# Fitting an antibody to a yeast J domain

How can an antibody grip a small helical surface that mixes flexible, positively charged side chains with aromatic rings and neutral polar groups? Charged and polar groups give up water when buried and need partners in return, while nonpolar groups need a close fit. That is the problem posed by the J domain of DnaJ-like protein 1 from Saccharomyces cerevisiae.

Target sequence: DTEYYDLLGVSTTASSIEIKKAYRKKSIQEHPDKNPNDPTATERFQAISEAYQVLGDDDLRAKYDKYGRK

Starting antibody Fv: VH: EVQLQQSGPELEKPGASVKISCKASGYDFLAYDMNWVKQSNGKSLEWIGNIDSDEEYTSYNQKFKGRATLTVDKSSSTAYMQLKSLTSEDSAVYYCARSLGPFTPLDYWGQGTTLTVSS VL: DIQMTQSPASLSASVGETVTITCRASKNINNFLAWYQQKQGKSPQLLVYNANILREGVPSRFSGSGSGTQFSLKINSLQPEDFGSYYCQHEFSFTLTFGGGTKLEIK

The predicted pose of the binder on its target:
């Protein structure tokens, strides 16, 4: 299961720092305040946020790599 | 085990400066942000600012602009908050609190540092 | 900045009761809201993030709900260890603001 990695645009072998940098870039670019005329911006931002809540935490990432989104 | 250990209580006079430390352990310090929060009268919580431990970018609450300075020492995994031009209204408990990054919650908090500013 | 209005400011309840604490945001923050518990003399602790996701280890008697501008934290069947203060906080913008807090006291 690679969905969260795909949402952040990083390799499944990305380091924690690479994931952090990808998240900062993507979250700022996709923020609804930066995309006021895009009706899908809120859903994309929420998906990016959810991906990072898992991949940005070492323990949750390990569980995700083992069990997927479950 | 994630731990944020803050420096001890401070007693200062008006006009002075104070620097509070927050030593992190149990996680990759560079992969997270450090936030600072003021708690006044044992109740009100105010966010002071945030620092990216790796890139060292900072963001500040406008209320503290010009008075608060956030820094890190990567080699010791320690974050610092300096507050200058102290007044009695700065008497409060100050917390460091970790977040994953922008738009994420404060998942681990230090034990708090009590600052007393009195003449 | 986004204003967070929390109510009630204090609440008295008995062990076994169900209580609800509410939080209103001054603008749409979607589901980007966190709840914290602070016991007497301790640091705040994260309970809920993204409005309704319980942090690992938080008892299932806690639940968060809401989106947009109206949010609630519900505590079913109160236990002695649940008494303390509760704060909401938005996760939506580059600056953070907290609600004014709710002190939950034993009746």

All structures and outcomes here are model predictions, plausible but untested by experiment. Numbering runs sequentially along each chain, not by an antibody convention.

At the start, acidic heavy-chain residues face the target's K20, K21 and R24, the third heavy-chain loop lies across its Y23, F45 and Y52, and light-chain rings meet its H31 and Q46. Each trial alters the working design, the best found so far.

## Trial 1: heavy-chain D to S at position 33, light-chain F to W at position 94

How do these swaps affect recognition of the target?

Prediction: Recognition looks essentially the same. Heavy-chain S33 gives up aspartate's salt bridges to the target's K20 and R24, while light-chain W94 still rests against target I28. New contacts, including heavy-chain Y57 against target R24, may compensate. Neither swap is kept.

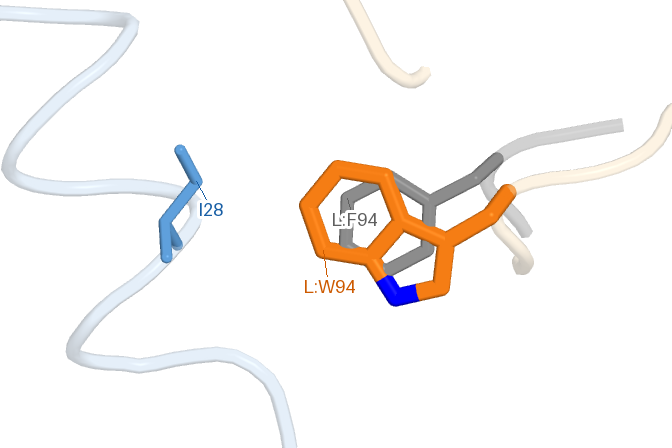
Light-chain F to W at position 94 beside target I28, with the old side chain gray, the new one orange and the target's residues blue. Throughout, dashed lines are the polar contacts of just the one model drawn; the text counts only contacts that most of the models share.

## Trial 2: heavy-chain L to P at position 30 and S to I at position 53

Does this pair reduce affinity?

Prediction: No, it stays about level. Heavy-chain P30 preserves the hydrogen bond to target K20, which uses the binder's backbone, and heavy-chain I53 only grazes that lysine, as serine does. The working design is unchanged.

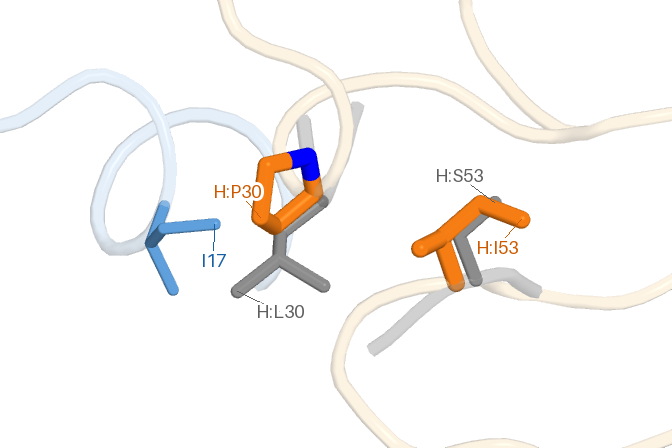
Heavy-chain L to P at position 30 and S to I at position 53, with target I17.

## Trial 3: heavy-chain P to T at position 105, light-chain F to I at position 94

Where does this variant stand in binding?

Prediction: Level with the working design. Heavy-chain position 105 loses a faint touch on target Q53, and light-chain position 94 loses its contact with target I28. Neither contact seems essential, and the swaps are set aside.

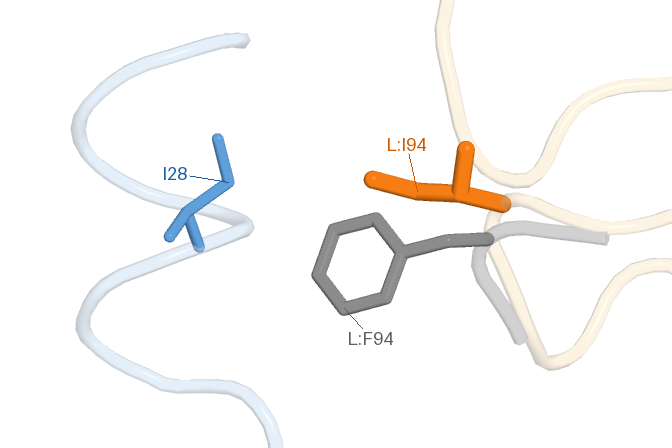
Light-chain F to I at position 94, with target I28.

## Trial 4: heavy-chain L to Y at position 100 and G to V at position 101

What happens to recognition with these neighboring swaps?

Prediction: It suffers. Heavy-chain V101 presses against the target's K20, Y23 and Y52, where glycine makes hardly any contact. Heavy-chain Y100 gains a hydrogen bond to target G56 but loses leucine's backbone bond to Y52 and its contact with Q53. Added bulk may displace the loop, though either swap could be responsible. Both are dropped.

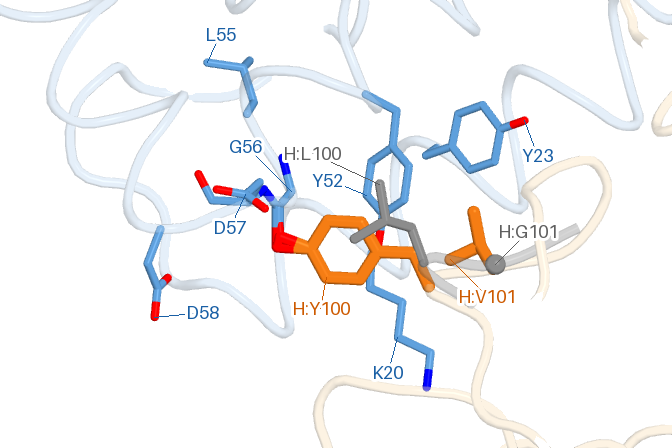
Heavy-chain L to Y at position 100 and G to V at position 101, with target residues including K20, Y23, Y52 and G56.

## Trial 5: heavy-chain G to D at position 101, light-chain F to L at position 94

Do these swaps lower affinity?

Prediction: Yes, sharply. The model cannot settle on a reliable binding arrangement, so the new contacts are unknown. Other variants at light-chain position 94 hold level, which casts suspicion on heavy-chain D101: a carboxylate may be crowded and stripped of water beside the target's Y23 and Y52. Both swaps are discarded.

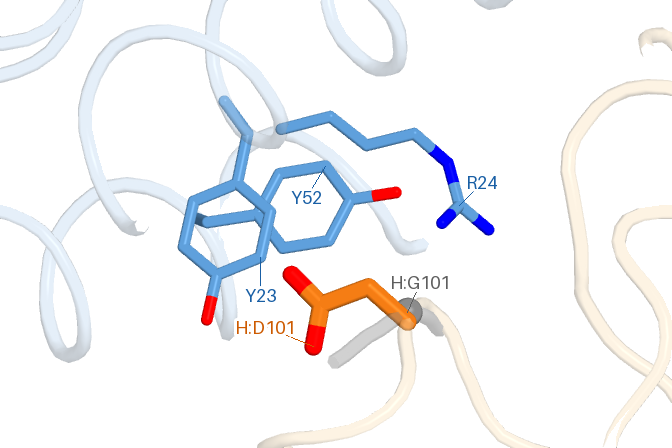
Heavy-chain G to D at position 101, laid onto the earlier design's pose, with target Y23, R24 and Y52.

## Trial 6: heavy-chain P to K at position 105, light-chain F to L at position 32

How does this variant compare in binding?

Prediction: About even. Heavy-chain K105 merely brushes target Q53, like proline. The smaller light-chain L32 holds target F45 but no longer reaches Q46 or S49. A new hydrogen bond from light-chain N50 to target Q53 may offset that. Neither swap carries forward.

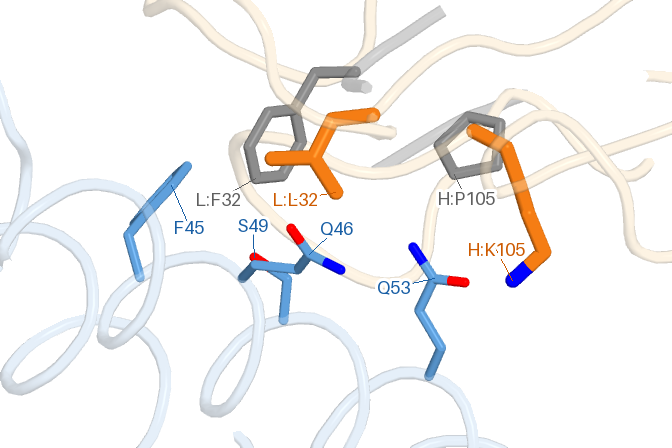
Light-chain F to L at position 32 and heavy-chain P to K at position 105, with target F45, Q46, S49 and Q53.

## Trial 7: heavy-chain Y to H at position 32 and S to T at position 53

What does this pair do to recognition?

Prediction: Recognition improves. Heavy-chain H32 keeps the backbone hydrogen bond to target K20 but loses tyrosine's bond to the backbone of G56. Heavy-chain T53, like serine, scarcely meets K20. These contacts do not explain the gain, and neither swap can be credited alone. Both enter the working design.

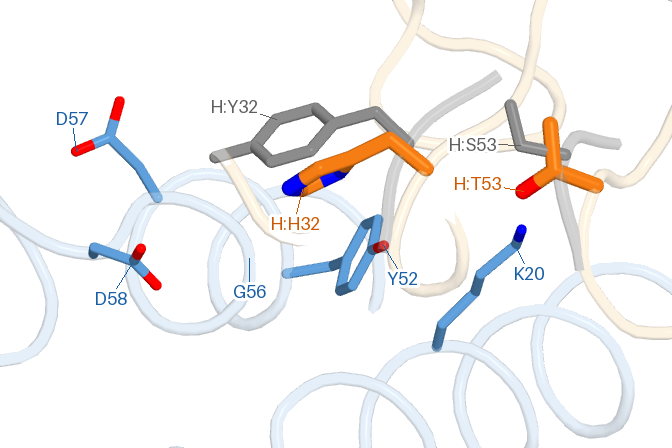
Heavy-chain Y to H at position 32 and S to T at position 53, with target residues including K20, Y52 and G56.

## Trial 8: heavy-chain D to F at position 52

Does this swap reduce affinity?

Prediction: Yes. The ring lies against target R24 but cannot replace aspartate's salt bridges to K20 and R24. Heavy-chain D54 and E55 shift toward these charges and abandon target K21. The basic patch probably prefers a small acid here, so heavy-chain D52 stays.

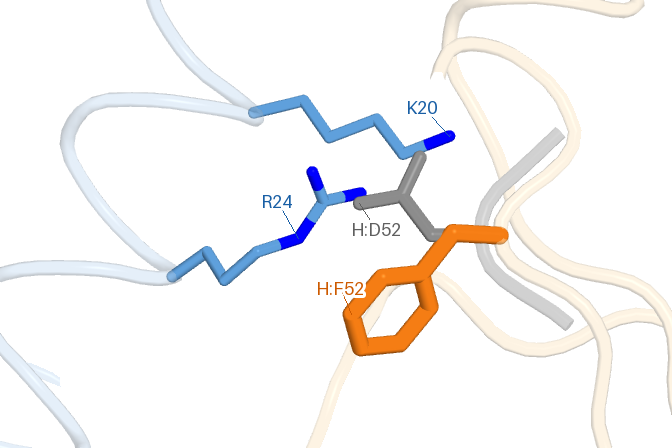
Heavy-chain D to F at position 52, with target K20 and R24.

## Trial 9: heavy-chain P to I at position 102

Where does this swap leave binding?

Prediction: Ahead of the working design. Heavy-chain I102 retains the backbone hydrogen bond to target Y23 and the contact with R24, while its side chain trades Y23 for I28. Heavy-chain Y57 meets target R24, and light-chain F92 meets target F45. Better nonpolar fit plausibly outweighs the salt bridges to R24 that heavy-chain D33 and D52 lose. The swap is kept.

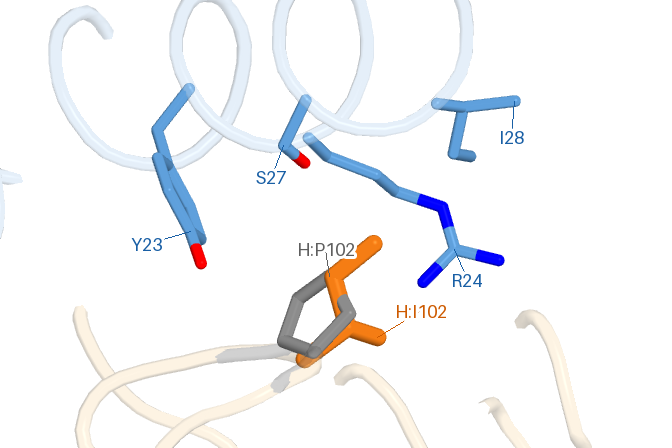
Heavy-chain P to I at position 102, with target Y23, R24, S27 and I28.

## Trial 10: light-chain N to L at position 30 and T to P at position 95

How does recognition respond to these swaps?

Prediction: It improves. Light-chain L30 settles against the target's T42 and Q46, which asparagine only skims in the working design. Even polar side chains offer carbon surfaces for leucine to cover. Light-chain position 95 has no lasting target contact either way, but proline may stiffen its loop, so either swap could contribute. Both are adopted.

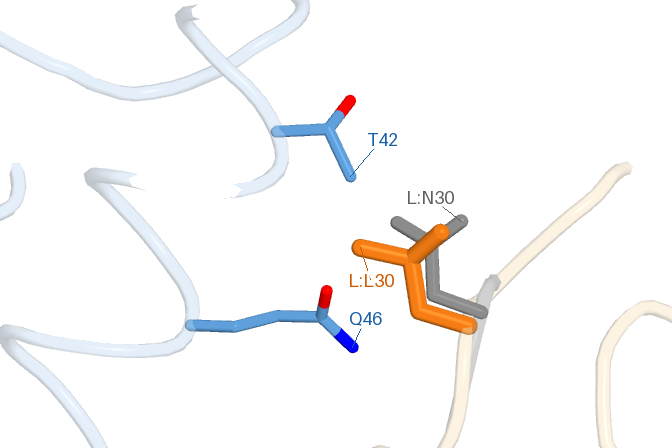
Light-chain N to L at position 30, with target T42 and Q46.

## Trial 11: light-chain N to D at position 52 and F to Y at position 92

Does this pair cost affinity?

Prediction: No, it is essentially unchanged. Light-chain position 52 stays clear of the target. Light-chain Y92 keeps its hold on target H31 and P32 and adds a hydrogen bond to D33, but loses F45. The pair is not retained.

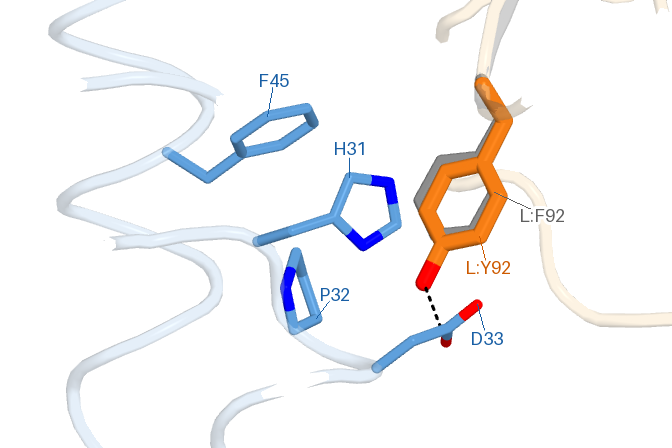
Light-chain F to Y at position 92, with target H31, P32, D33 and F45.

## Trial 12: light-chain F to Y at position 92

Where does tyrosine alone stand in binding?

Prediction: Level with the working design. It again bonds to target D33, this time keeping F45 and losing P32. The bond may only repay the cost of displacing water from both partners. Light-chain F92 remains.

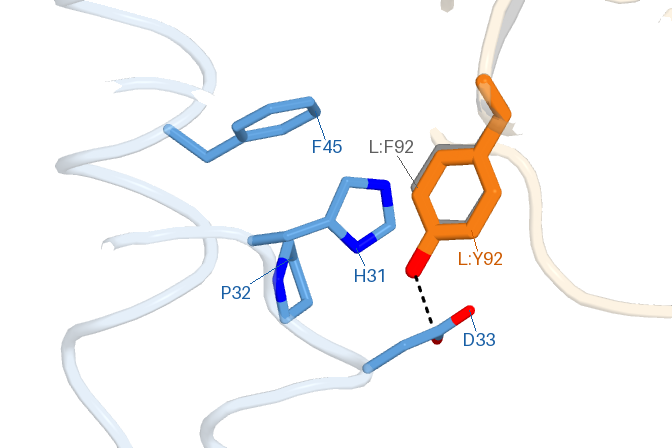
Light-chain F to Y at position 92 as a single swap, with target H31, P32, D33 and F45.

## Trial 13: light-chain L to Y at position 30 and F to Y at position 92

What do these tyrosines do to recognition?

Prediction: It looks much the same. Light-chain Y30 keeps target T42 and exchanges Q46 for P32, while light-chain Y92 bonds to target D33 and leaves F45. Contact seems redistributed more than improved, and neither swap is kept.

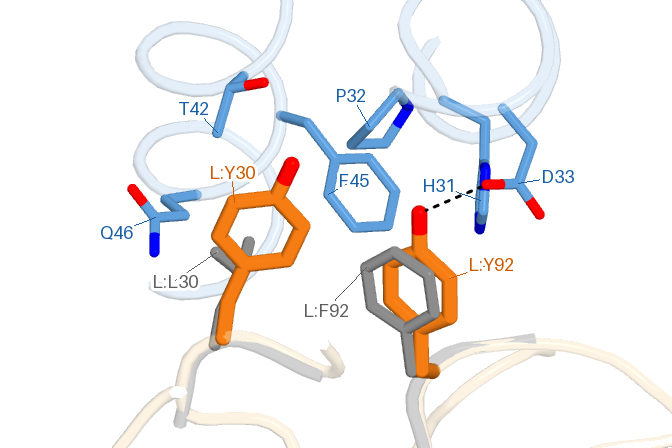
Light-chain L to Y at position 30 and F to Y at position 92, with target residues including P32, D33, T42 and Q46.

## Trial 14: heavy-chain D to N at position 107

Does removing this charge reduce affinity?

Prediction: No, it leaves it about as is. Heavy-chain D107 sits near the like-charged target D57 in the starting design, but by now neither aspartate nor asparagine makes steady target contact. There seems little repulsion to relieve, and aspartate stays.

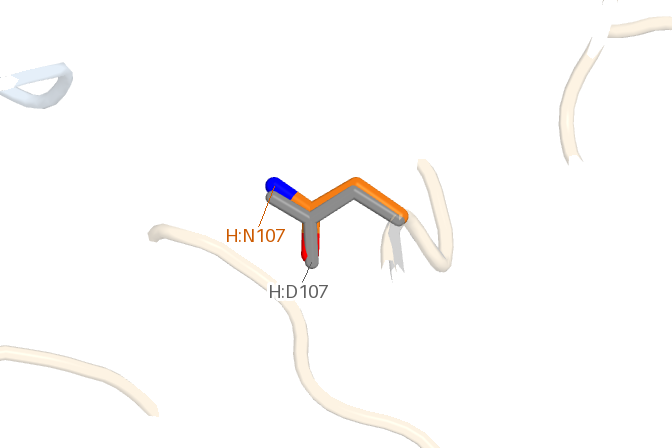
Heavy-chain D to N at position 107, with no target residue close enough to draw.

## Trial 15: heavy-chain D to I at position 28

How does this variant rank in binding?

Prediction: Alongside the working design. Heavy-chain I28 turns a glancing touch on target I17 into a nonpolar contact, perhaps too exposed to matter. The swap is passed over.

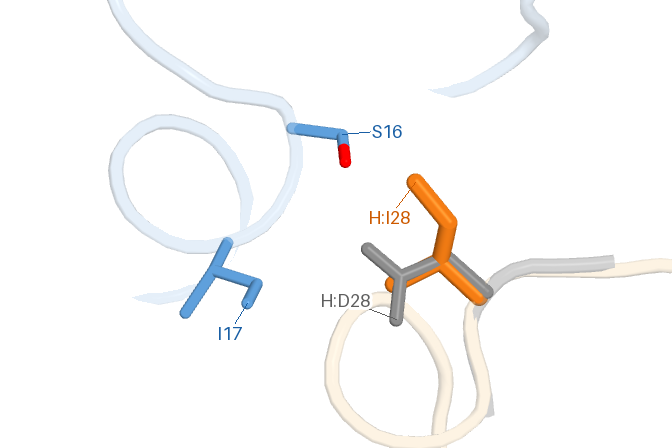
Heavy-chain D to I at position 28, with target S16 and I17.

## Trial 16: light-chain S to V at position 93

How does this swap affect recognition?

Prediction: Recognition is essentially unchanged. Light-chain V93 leans on target H31, where serine only brushes H31 and D33. The binder already covers that histidine, so valine may add little. Serine stays.

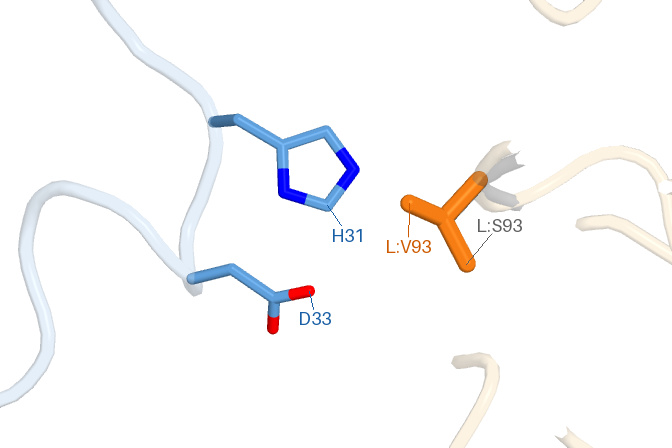
Light-chain S to V at position 93, with target H31 and D33.

## The resulting design

The best design comes from trial 10 and is predicted to bind far better than the start. It carries heavy-chain H32, T53 and I102 with light-chain L30 and P95.

Final sequence: VH: EVQLQQSGPELEKPGASVKISCKASGYDFLAHDMNWVKQSNGKSLEWIGNIDTDEEYTSYNQKFKGRATLTVDKSSSTAYMQLKSLTSEDSAVYYCARSLGIFTPLDYWGQGTTLTVSS VL: DIQMTQSPASLSASVGETVTITCRASKNILNFLAWYQQKQGKSPQLLVYNANILREGVPSRFSGSGSGTQFSLKINSLQPEDFGSYYCQHEFSFPLTFGGGTKLEIK

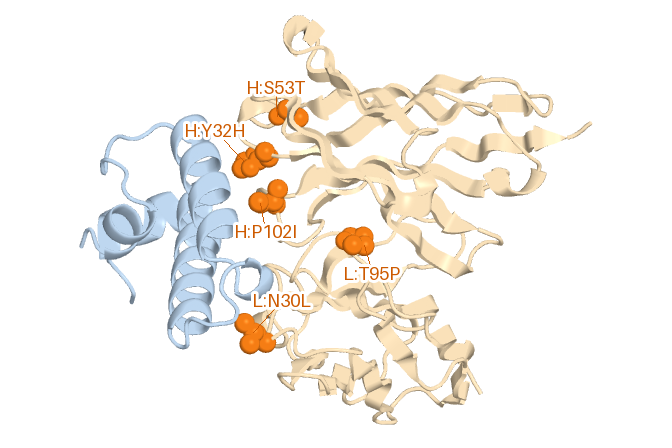
The whole final complex, with the target pale blue, the binder pale orange and side chains that differ from the start as orange spheres.

## What this target wants

The predictions favor acids facing the target's lysines: heavy-chain D52 and D33 at K20, and heavy-chain E55 at K21. Of these, D52 has the clearest support.

In the center, they favor a close, largely nonpolar fit. Heavy-chain I102 meets target R24 and I28, heavy-chain F103 covers H31 and F45, and heavy-chain L100 and T104 lie against Y52. On the light-chain side, L30 covers target T42 and Q46, F32 meets F45, and an aromatic ring at position 92 sits against H31. Heavy-chain H32 with T53, and light-chain L30 with P95, are supported only as pairs.

The predictions argue against a bulky neutral ring at heavy-chain position 52 and, less certainly, against replacing heavy-chain G101, since both replacements come with a second swap. Extra contacts at the rim, with target I17, H31 or D33, bring no clear predicted gain.